# Designing an antibody Fv against a (2Fe-2S) ferredoxin domain-containing protein

Target, a (2Fe-2S) ferredoxin domain-containing protein from Sphingomonadaceae: MTTVRSDWSRTVLVCAKCSKKLGGGFGPRGKTSLAKALRKELGVKLGRKAPIGIVEVKCLKVCPRGAVTVVDSNDSRTWQIVRAGAPLETVIDALGLDRPDLNGSSQVQHDSAILEA

Starting Fv, with heavy (HC) and light (LC) chains each numbered sequentially: VH: DVQLQESGPSLVKPSQTLSLTCSVTGDSTFGAGRSWIRKFPGNRLEYMGYVIYDGSPSYNPSLKSRISITRDTSKNQYYLDLNSVTTEDTATYYCANRYLGYWGQGTLVTVSA VL: DIVLTQSPATLSVTPGNSVSLSCRASQSVRDYLHWYQQKSHESPRLLIKYASTLSSGIPSRFSGSGSGTDFTLSINSVETEDFGMYFCQQSYNDIPTFGGGTKLEIK

Structure prediction before any mutation:
């Protein structure tokens, strides 16, 4: 088996089916998928040269109404349920992406913002 | 752990450009962005702006024509340039993470003839 | 800009007593209001995030409440190490703003 090197320090999996059901759900017009909105907010692109991988997967089999399921490779036992229109700051904070060297220990309690938005 | 350290001259003459560096040390490969904040004599805080990973900045409109925030990914350094300074730009300058949970120690910059 | 007005400007308290500091926003910031402490010759320290969430490592005598435009930082049983400046900060806008601060000093 051949290998390819990447610069990803972690992976964030975003449910594509959830995003499709919402018609996007994020961005100024509500039409942007969470994965794309996060990449724009963080200034990262798709591809192996990015510092982190924010990628869509087809379906995670947890399909909440009005929300998107997100899995962080650094804390895969706790899946995040992100309501459509949630402020991206709260999502980035919950995923520990404003302090990436704090693996799993940077989880912020803001469940009222995520669960209710 | 991640440490943020400001560096640069402590004295700048009026009309010159104030240039500061924020060095990020520790085991950090990514962050949501880096912010610059200043504290004036009299304890007033002003958020100056931030830069994200791709180098795109966002600035306080009060500074828009004078400020530049840039980054060098290979050195893990972030830069503040403030043009055409006056004595009113005398302040302690801080770098921080994007959402202001972690701040550097700050560096006092005096603008004086 | 969203203006944050802190009151009182100075608050004198005897250690062991409890105090409340006020922050009022010129328009709703929902719960995107944060509190910082800054002691002399130190950097600001995040105390409370999102109006009421205690930041990691902050003693439980600190608490925050409010939403929209009116916010309160409370300190139960003030200790001598608590004296210094307190600032509120909003993150509702892309470019945040800070309040003018409240100085907490020994009575």
């Amino acid at each position: 088996m051949t290998t390819v090197r990447s610069d990803w320090s972690r992976t964030v999996l975003v449910c594509a089916k959830c995003s499709k059901k919402l018609g996007g759900g994020f961005g100024p017009r509500g039409k942007t998928s969470l994965a794309k909105a996060l990449r724009k907010e963080l200034g990262v692109k798709l591809g192996r040269k990015a510092p982190i991988g924010i990628v869509e997967v087809k379906c995670l089999k947890v399909c909440p109404r009005g929300a998107v399921t997100v899995v962080d490779s650094n804390d895969s036992r706790t899946w995040q349920i992100v309501r459509a229109g949630a402020p991206l700051e709260t999502v980035i904070d919950a995923l520990g992406l404003d302090r990436p060297d704090l693996n799993g220990s940077s989880q912020v309690q803001h469940d009222s913002a995520i669960l209710e938005a | 752990d991640v440490q943020l350290q400001e560096s640069g001259p402590s004295l700048v003459k009026p009309s010159q450009t104030l240039s500061l560096t924020c060095s990020v040390t520790g085991d950090s490969t990514f962050g949501a962005g880096r912010s610059w904040i200043r504290k004036f004599p009299g304890n007033r805080l002003e958020y100056m702006g931030y830069v994200i990973y791709d180098g795109s900045p966002s600035y306080n409109p009060s500074l828009k024509s004078r400020i530049s925030i840039t980054r060098d990914t290979s050195k893990n350094q972030y830069y503040l340039d403030l043009n055409s300074v006056t004595t009113e730009d005398t302040a302690t300058y801080y770098c921080a993470n994007r959402y202001l949970g972690y701040w550097g120690q700050g560096t006092l910059v005096t603008v004086s003839a | 800009d969203i203006v944050l007005t802190q009151s009182p400007a100075t608050l004198s308290v005897t250690p062991g007593n409890s105090v409340s500091l006020s922050c009022r926003a010129s328009q709703s910031v929902r719960d995107y209001l944060h509190w910082y402490q800054q002691k002399s010759h130190e950097s600001p320290r995040l105390l409370i995030k999102y109006a009421s969430t205690l930041s990691s490592g902050i003693p439980s005598r600190f608490s925050g409440s409010g939403s929209g435009t009116d916010f309160t930082l409370s300190i139960n049983s003030v200790e001598t190490e608590d004296f210094g400046m307190y600032f509120c900060q909003q993150s509702y806008n892309d470019i945040p703003t800070f309040g003018g601060g409240t100085k907490l000093e020994i009575k």

Every structure and binding outcome here comes from computation rather than experiment.

## The heavy-chain loops

The first variant was HC F30→Y/LC D31→G. HC F30, in CDR-H1, packed against target L42, V44, P51, I52 and P100, while LC D31 had no lasting contact. Modeling suggested much looser binding than for the starting design, and no reliable pose emerged. A hydroxyl may have suited this greasy patch poorly, though the new glycine could also have mattered.

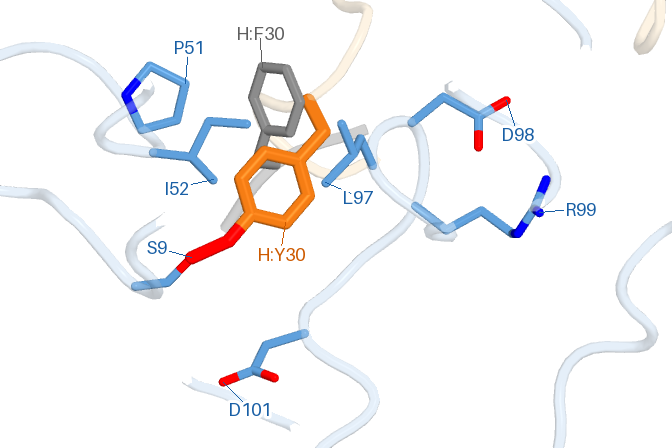
HC F30→Y near target P51, I52 and L97, with the old side chain gray, the new one orange and target residues blue. The close-ups each come from a single predicted structure, whose polar contacts are dashed; the discussion ignores those that don't recur across predictions.

Next came HC N97→D/HC Y99→W in CDR-H3. The asparagine hydrogen-bonded to target D98, and the tyrosine lay against target E89, I92 and D98. This variant was predicted to bind far worse and could not be placed confidently. Aspartate probably repelled target D98, and tryptophan may have been too bulky.

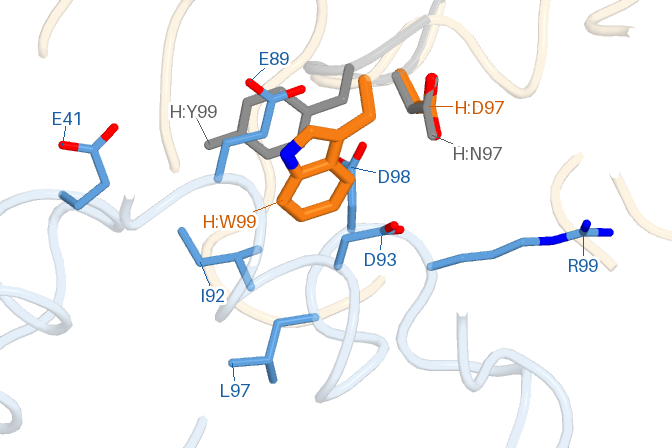
HC N97→D/HC Y99→W laid onto the earlier pose, near target E89, I92 and D98.

HC I52→M/HC D54→S/LC T53→S followed. In CDR-H2, HC I52 rested on target L42 and G43, and HC D54 bonded to target G43 backbone to backbone. LC T53 grazed target Q109. The predicted result was a much weaker binder. With no dependable pose, the cause stayed unclear.

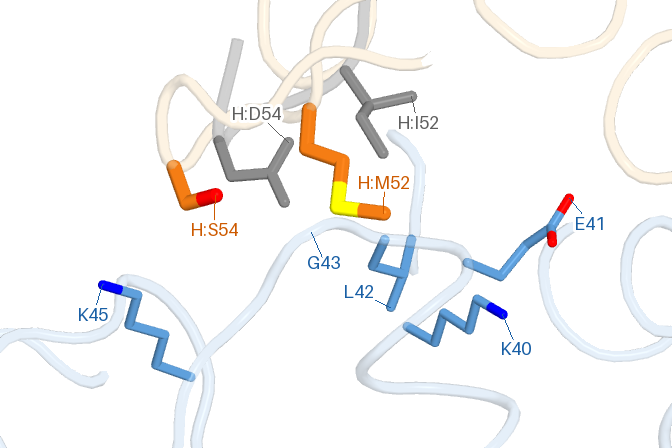
HC I52→M/HC D54→S beside target K40 through G43.

HC T29→K/HC G101→R changed positions in CDR-H1 and CDR-H3 that had no steady hold on the target. Predicted binding improved, and this became the working design. HC R101 formed a salt bridge with target E89, while HC K29 remained out of contact. The new charge pair likely outweighed some lost backbone hydrogen bonds to target L97 and D98.

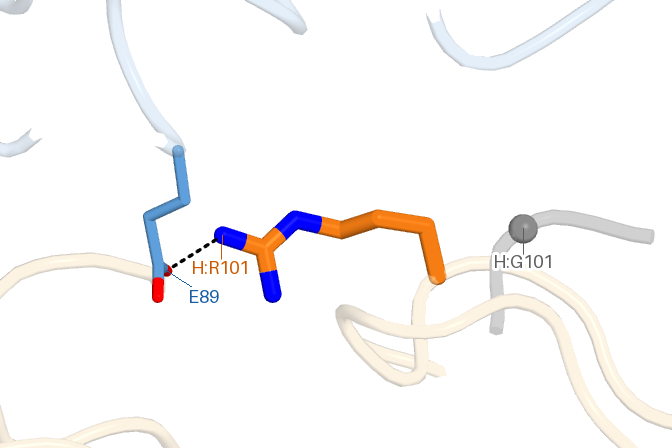
HC G101→R with target E89.

In HC K29→I/HC F30→G/HC I52→L, the lysine had been free, the phenylalanine had covered target L42, V44, P51 and I52, and the isoleucine had touched target L42 and G43. The modeled complex pointed to far looser binding than the working design's. The pose shifted, with HC L52 keeping its partners and HC I29 only brushing the target. HC G30 made no steady contact, so uncovering the hydrophobic patch was the likeliest cost.

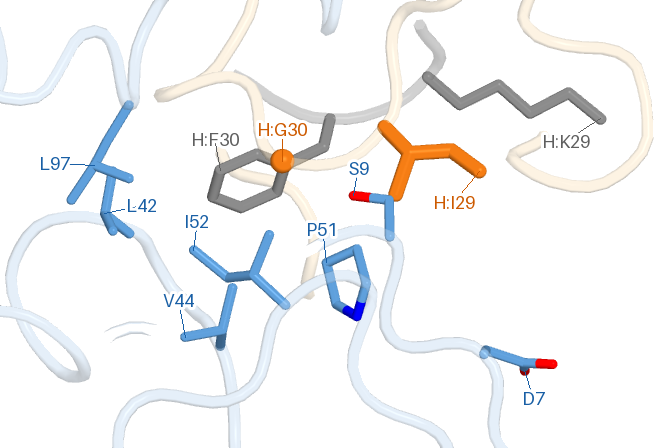
HC K29→I/HC F30→G near target L42, V44, P51 and I52.

## Around target E41 and E89

HC R98→T/LC Y50→V/LC S91→E touched CDR-H3, CDR-L2 and CDR-L3. HC R98 formed a salt bridge with target E41, LC Y50 hydrogen-bonded to target E89 and leaned on T90, and LC S91 skimmed that same E89. The variant was expected to bind far worse and had no trustworthy pose. Removing partners for the target's glutamates while adding a negative charge nearby plausibly spoiled the electrostatic match.

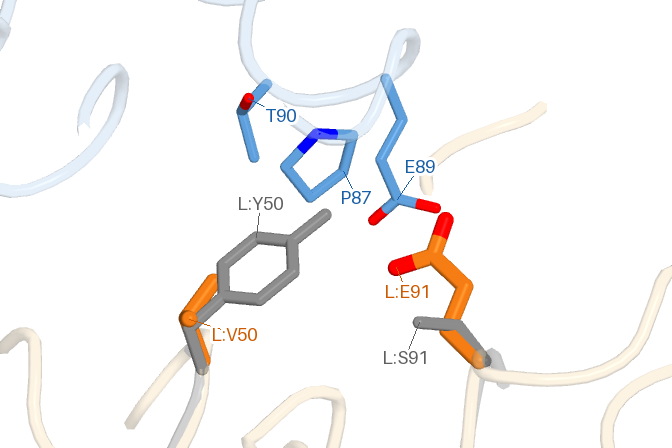
LC Y50→V/LC S91→E laid onto the earlier pose, near target P87, E89 and T90.

Then came HC G31→D/HC Y53→Q. The glycine lightly touched target L42, L97 and D98, and the tyrosine packed against target V44 and P51, its backbone bonded to that of target L42. The prediction was a comparable binder, so the working design stayed. HC Q53 kept the backbone bond but lost target P51, and HC D31 grazed target L97. Hydrogen bonds regained around target L97 and D98 may have offset the lost packing.

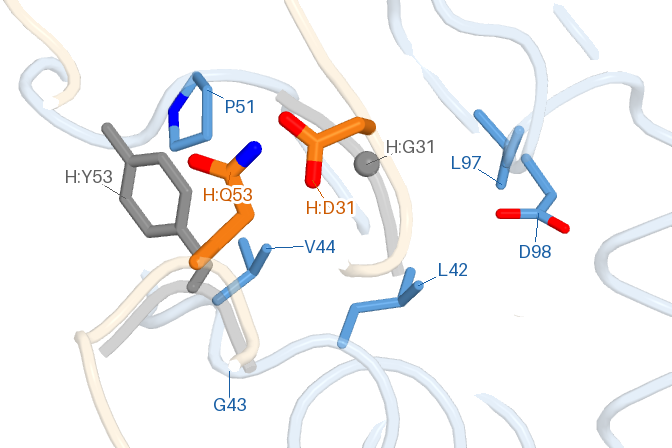
HC G31→D/HC Y53→Q near target L42, V44, P51 and L97.

HC I52→K/LC Y32→L replaced the isoleucine on target L42 and G43 and a CDR-L1 tyrosine on target P87. Computed binding improved, and both mutations joined the working design. HC K52 kept the packing, added target E41 and hydrogen-bonded to the backbone of target K40. Lysine probably suited this helix end because its long stem could pack while its amine reached a free carbonyl. LC L32 still met target P87, and HC R101 gained a salt bridge to target D93, so the credit could not be assigned to one mutation.

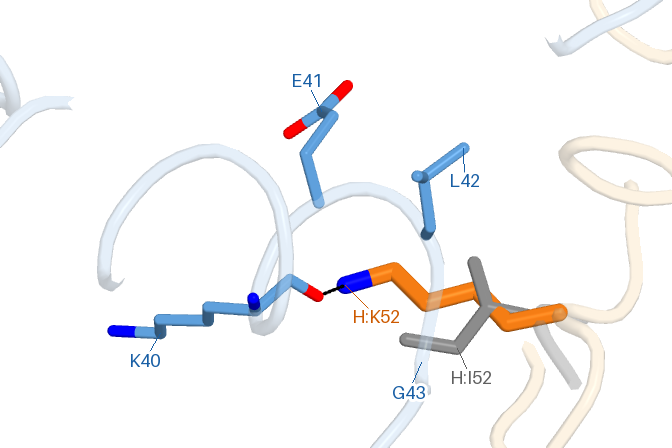
HC I52→K beside target K40, E41, L42 and G43.

## The light-chain side

The next variant was HC D54→N/LC K49→Y. HC D54 held the backbone of target G43, while the framework residue LC K49 made salt bridges with target D93 and D111, despite lying near target R99. Modeling indicated much looser binding and gave no convincing pose. Tyrosine could not replace those charge pairs, a likely cost, although the asparagine may have contributed.

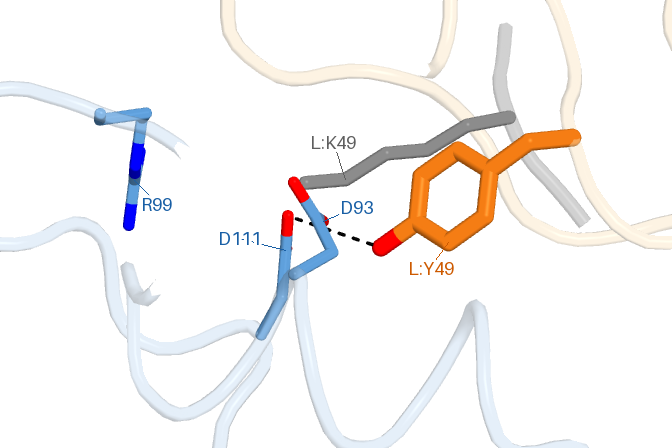
LC K49→Y near target D93, R99 and D111.

In LC L32→F/LC Y50→Q, the leucine had sat on target P87, and the tyrosine had spanned target E89, T90 and D93, hydrogen-bonding to the last. This variant was predicted to bind worse. LC F32 still touched target P87, but LC Q50 engaged only target T90, and HC R98 lost its salt bridge. Glutamine seemingly covered less of the helix than the ring had.

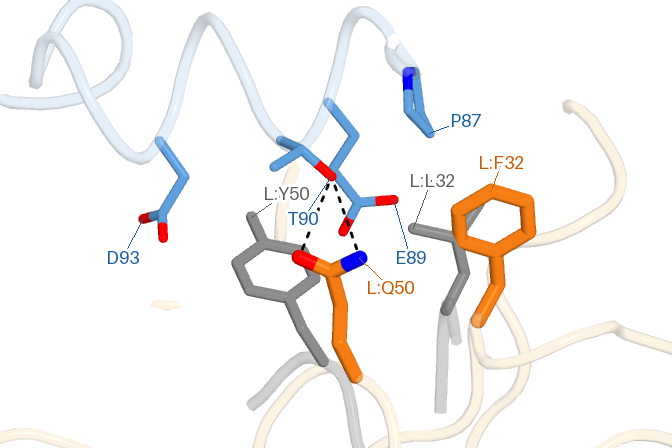
LC L32→F/LC Y50→Q near target P87, E89, T90 and D93.

HC S28→N/LC R30→Q/LC L32→Y came next. The serine touched target P100 and hydrogen-bonded to the backbone of target D101, and both LC residues packed against target P87. The model gave a weaker binder. HC N28 barely reached the target, LC Q30 lost contact and LC Y32 stayed on target P87. As in the previous variant, an aromatic at LC 32 coincided with LC 30 leaving that proline, hinting that leucine allowed a better fit.

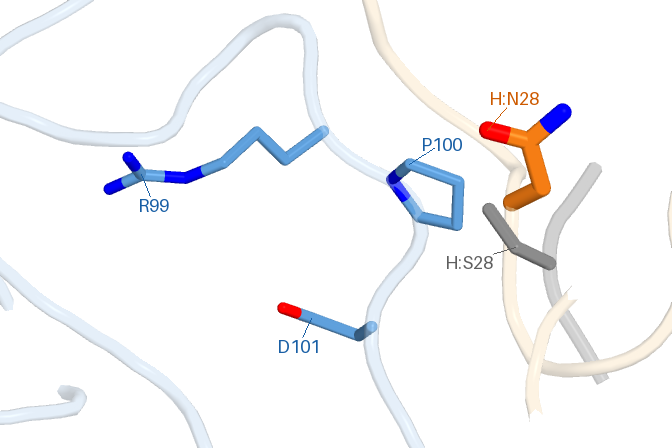
HC S28→N near target R99, P100 and D101.

## CDR-H1 and the neighboring loops

HC D27→R/HC D54→Y swapped an aspartate at the fringe of target D101 and the one on target G43. Predicted binding worsened sharply. HC R27 made no salt bridge. HC Y54 kept its backbone bond and reached target V44, but HC Y53 lost its bond to target L42, and CDR-H3 lost contacts with target D98. The ring may have nudged the loops out of place.

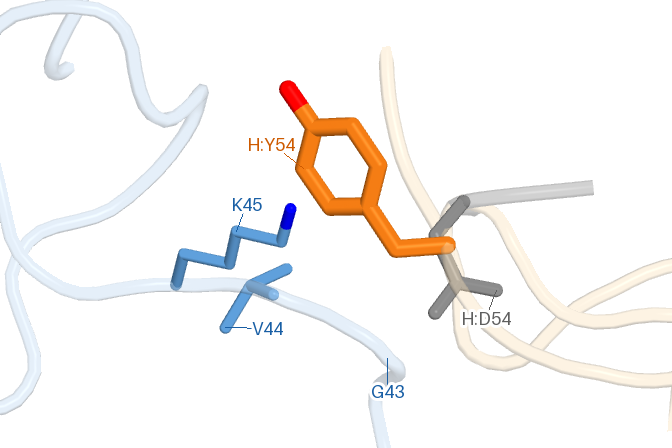
HC D54→Y beside target G43, V44 and K45.

HC D27→G/HC S28→L removed that fringe aspartate and the serine bonded to target D101. The modeled complex suggested essentially unchanged binding, and neither mutation was kept. HC G27 remained marginal, while HC L28 packed against target R99 and P100, apparently an even trade for the hydrogen bond.

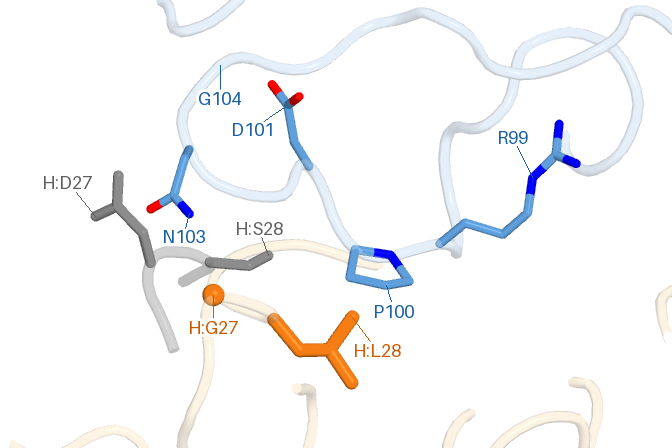
HC D27→G/HC S28→L near target R99, P100 and D101.

HC A32→L/HC G33→V/LC D31→S followed. The alanine touched target D98 and bonded to it through its own backbone, the glycine just brushed that residue, and the aspartate had no steady contact. The variant was predicted to bind better and became the working design. HC L32 packed against target L42, P51 and L102, HC V33 joined it on target L42, and LC S31 stayed clear. HC F30 gave up contacts, so the new side chains appeared to take over the hydrophobic patch, perhaps filling it more snugly.

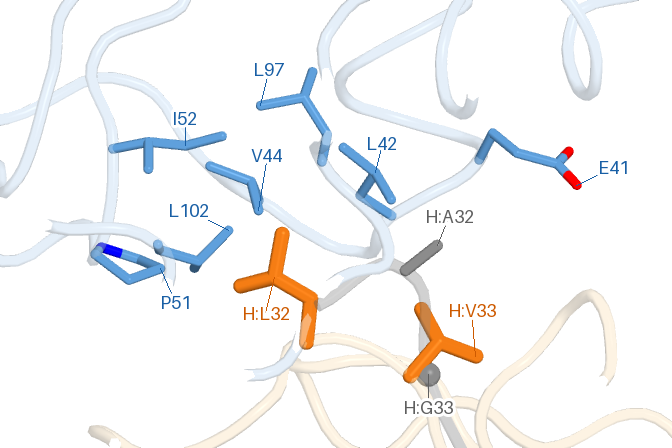
HC A32→L/HC G33→V near target L42, P51 and L102, with the old binder laid onto the new pose.

In HC Y99→N/LC S31→V, the tyrosine had hydrogen-bonded to target E41 and packed against target E89, I92 and D98, whereas the serine had been free. The computed outcome was a weaker binder. The pose moved, HC N99 only grazed target D93 and D98, and HC N97 let go of target D98. LC V31 made no steady contact, so the missing ring was the likelier cause.

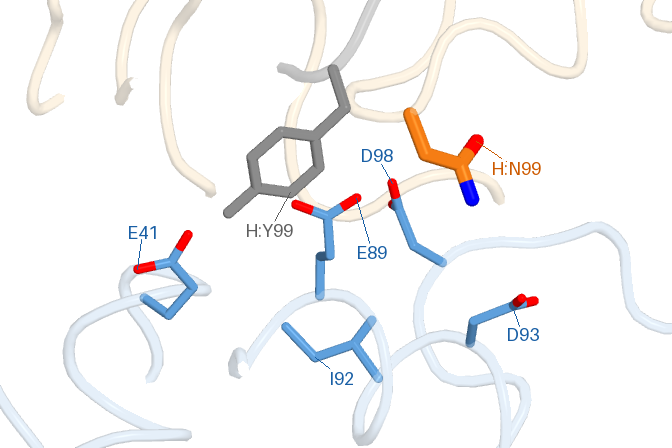
HC Y99→N near target E41, E89, I92 and D98.

## The whole interface

The best design carried HC T29→K/HC A32→L/HC G33→V/HC I52→K/HC G101→R/LC D31→S/LC Y32→L. It had a confidently modeled interface and was predicted to bind far better than the start.

Final sequences: VH: DVQLQESGPSLVKPSQTLSLTCSVTGDSKFGLVRSWIRKFPGNRLEYMGYVKYDGSPSYNPSLKSRISITRDTSKNQYYLDLNSVTTEDTATYYCANRYLRYWGQGTLVTVSA VL: DIVLTQSPATLSVTPGNSVSLSCRASQSVRSLLHWYQQKSHESPRLLIKYASTLSSGIPSRFSGSGSGTDFTLSINSVETEDFGMYFCQQSYNDIPTFGGGTKLEIK

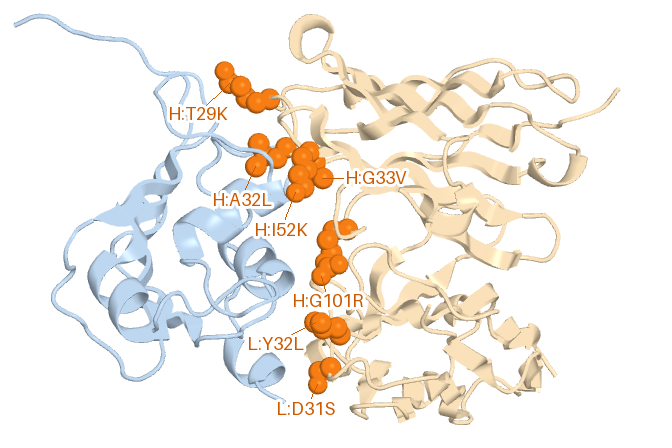
The final complex, with the target pale blue, the binder pale orange and side chains that differ from the start as orange spheres.

Mutations always came in groups, so single-residue lessons remain inferences. The predictions favor nonpolar cover for target L42, P51 and L102, supplied by leucine and valine at HC 32 and 33. They also favor positive charges facing the target's acids: HC R98 at E41, HC R101 at E89 and D93, and LC K49 at D93. Tyrosines at HC 99 and LC 50 suit the helix bearing target E89, and HC N97 gives target D98 a neutral hydrogen-bond partner. Lysine at HC 52 reaches the backbone of target K40, while HC 53 and 54 pair with the backbone of target L42 and G43. Leucine at LC 32 suffices for target P87.

The predictions argue against placing acids beside target D98 or E89, removing those positive charges or tyrosines, and leaving the hydrophobic patch bare. HC D54 is best left alone too, since every variant that replaced it was predicted to bind far worse.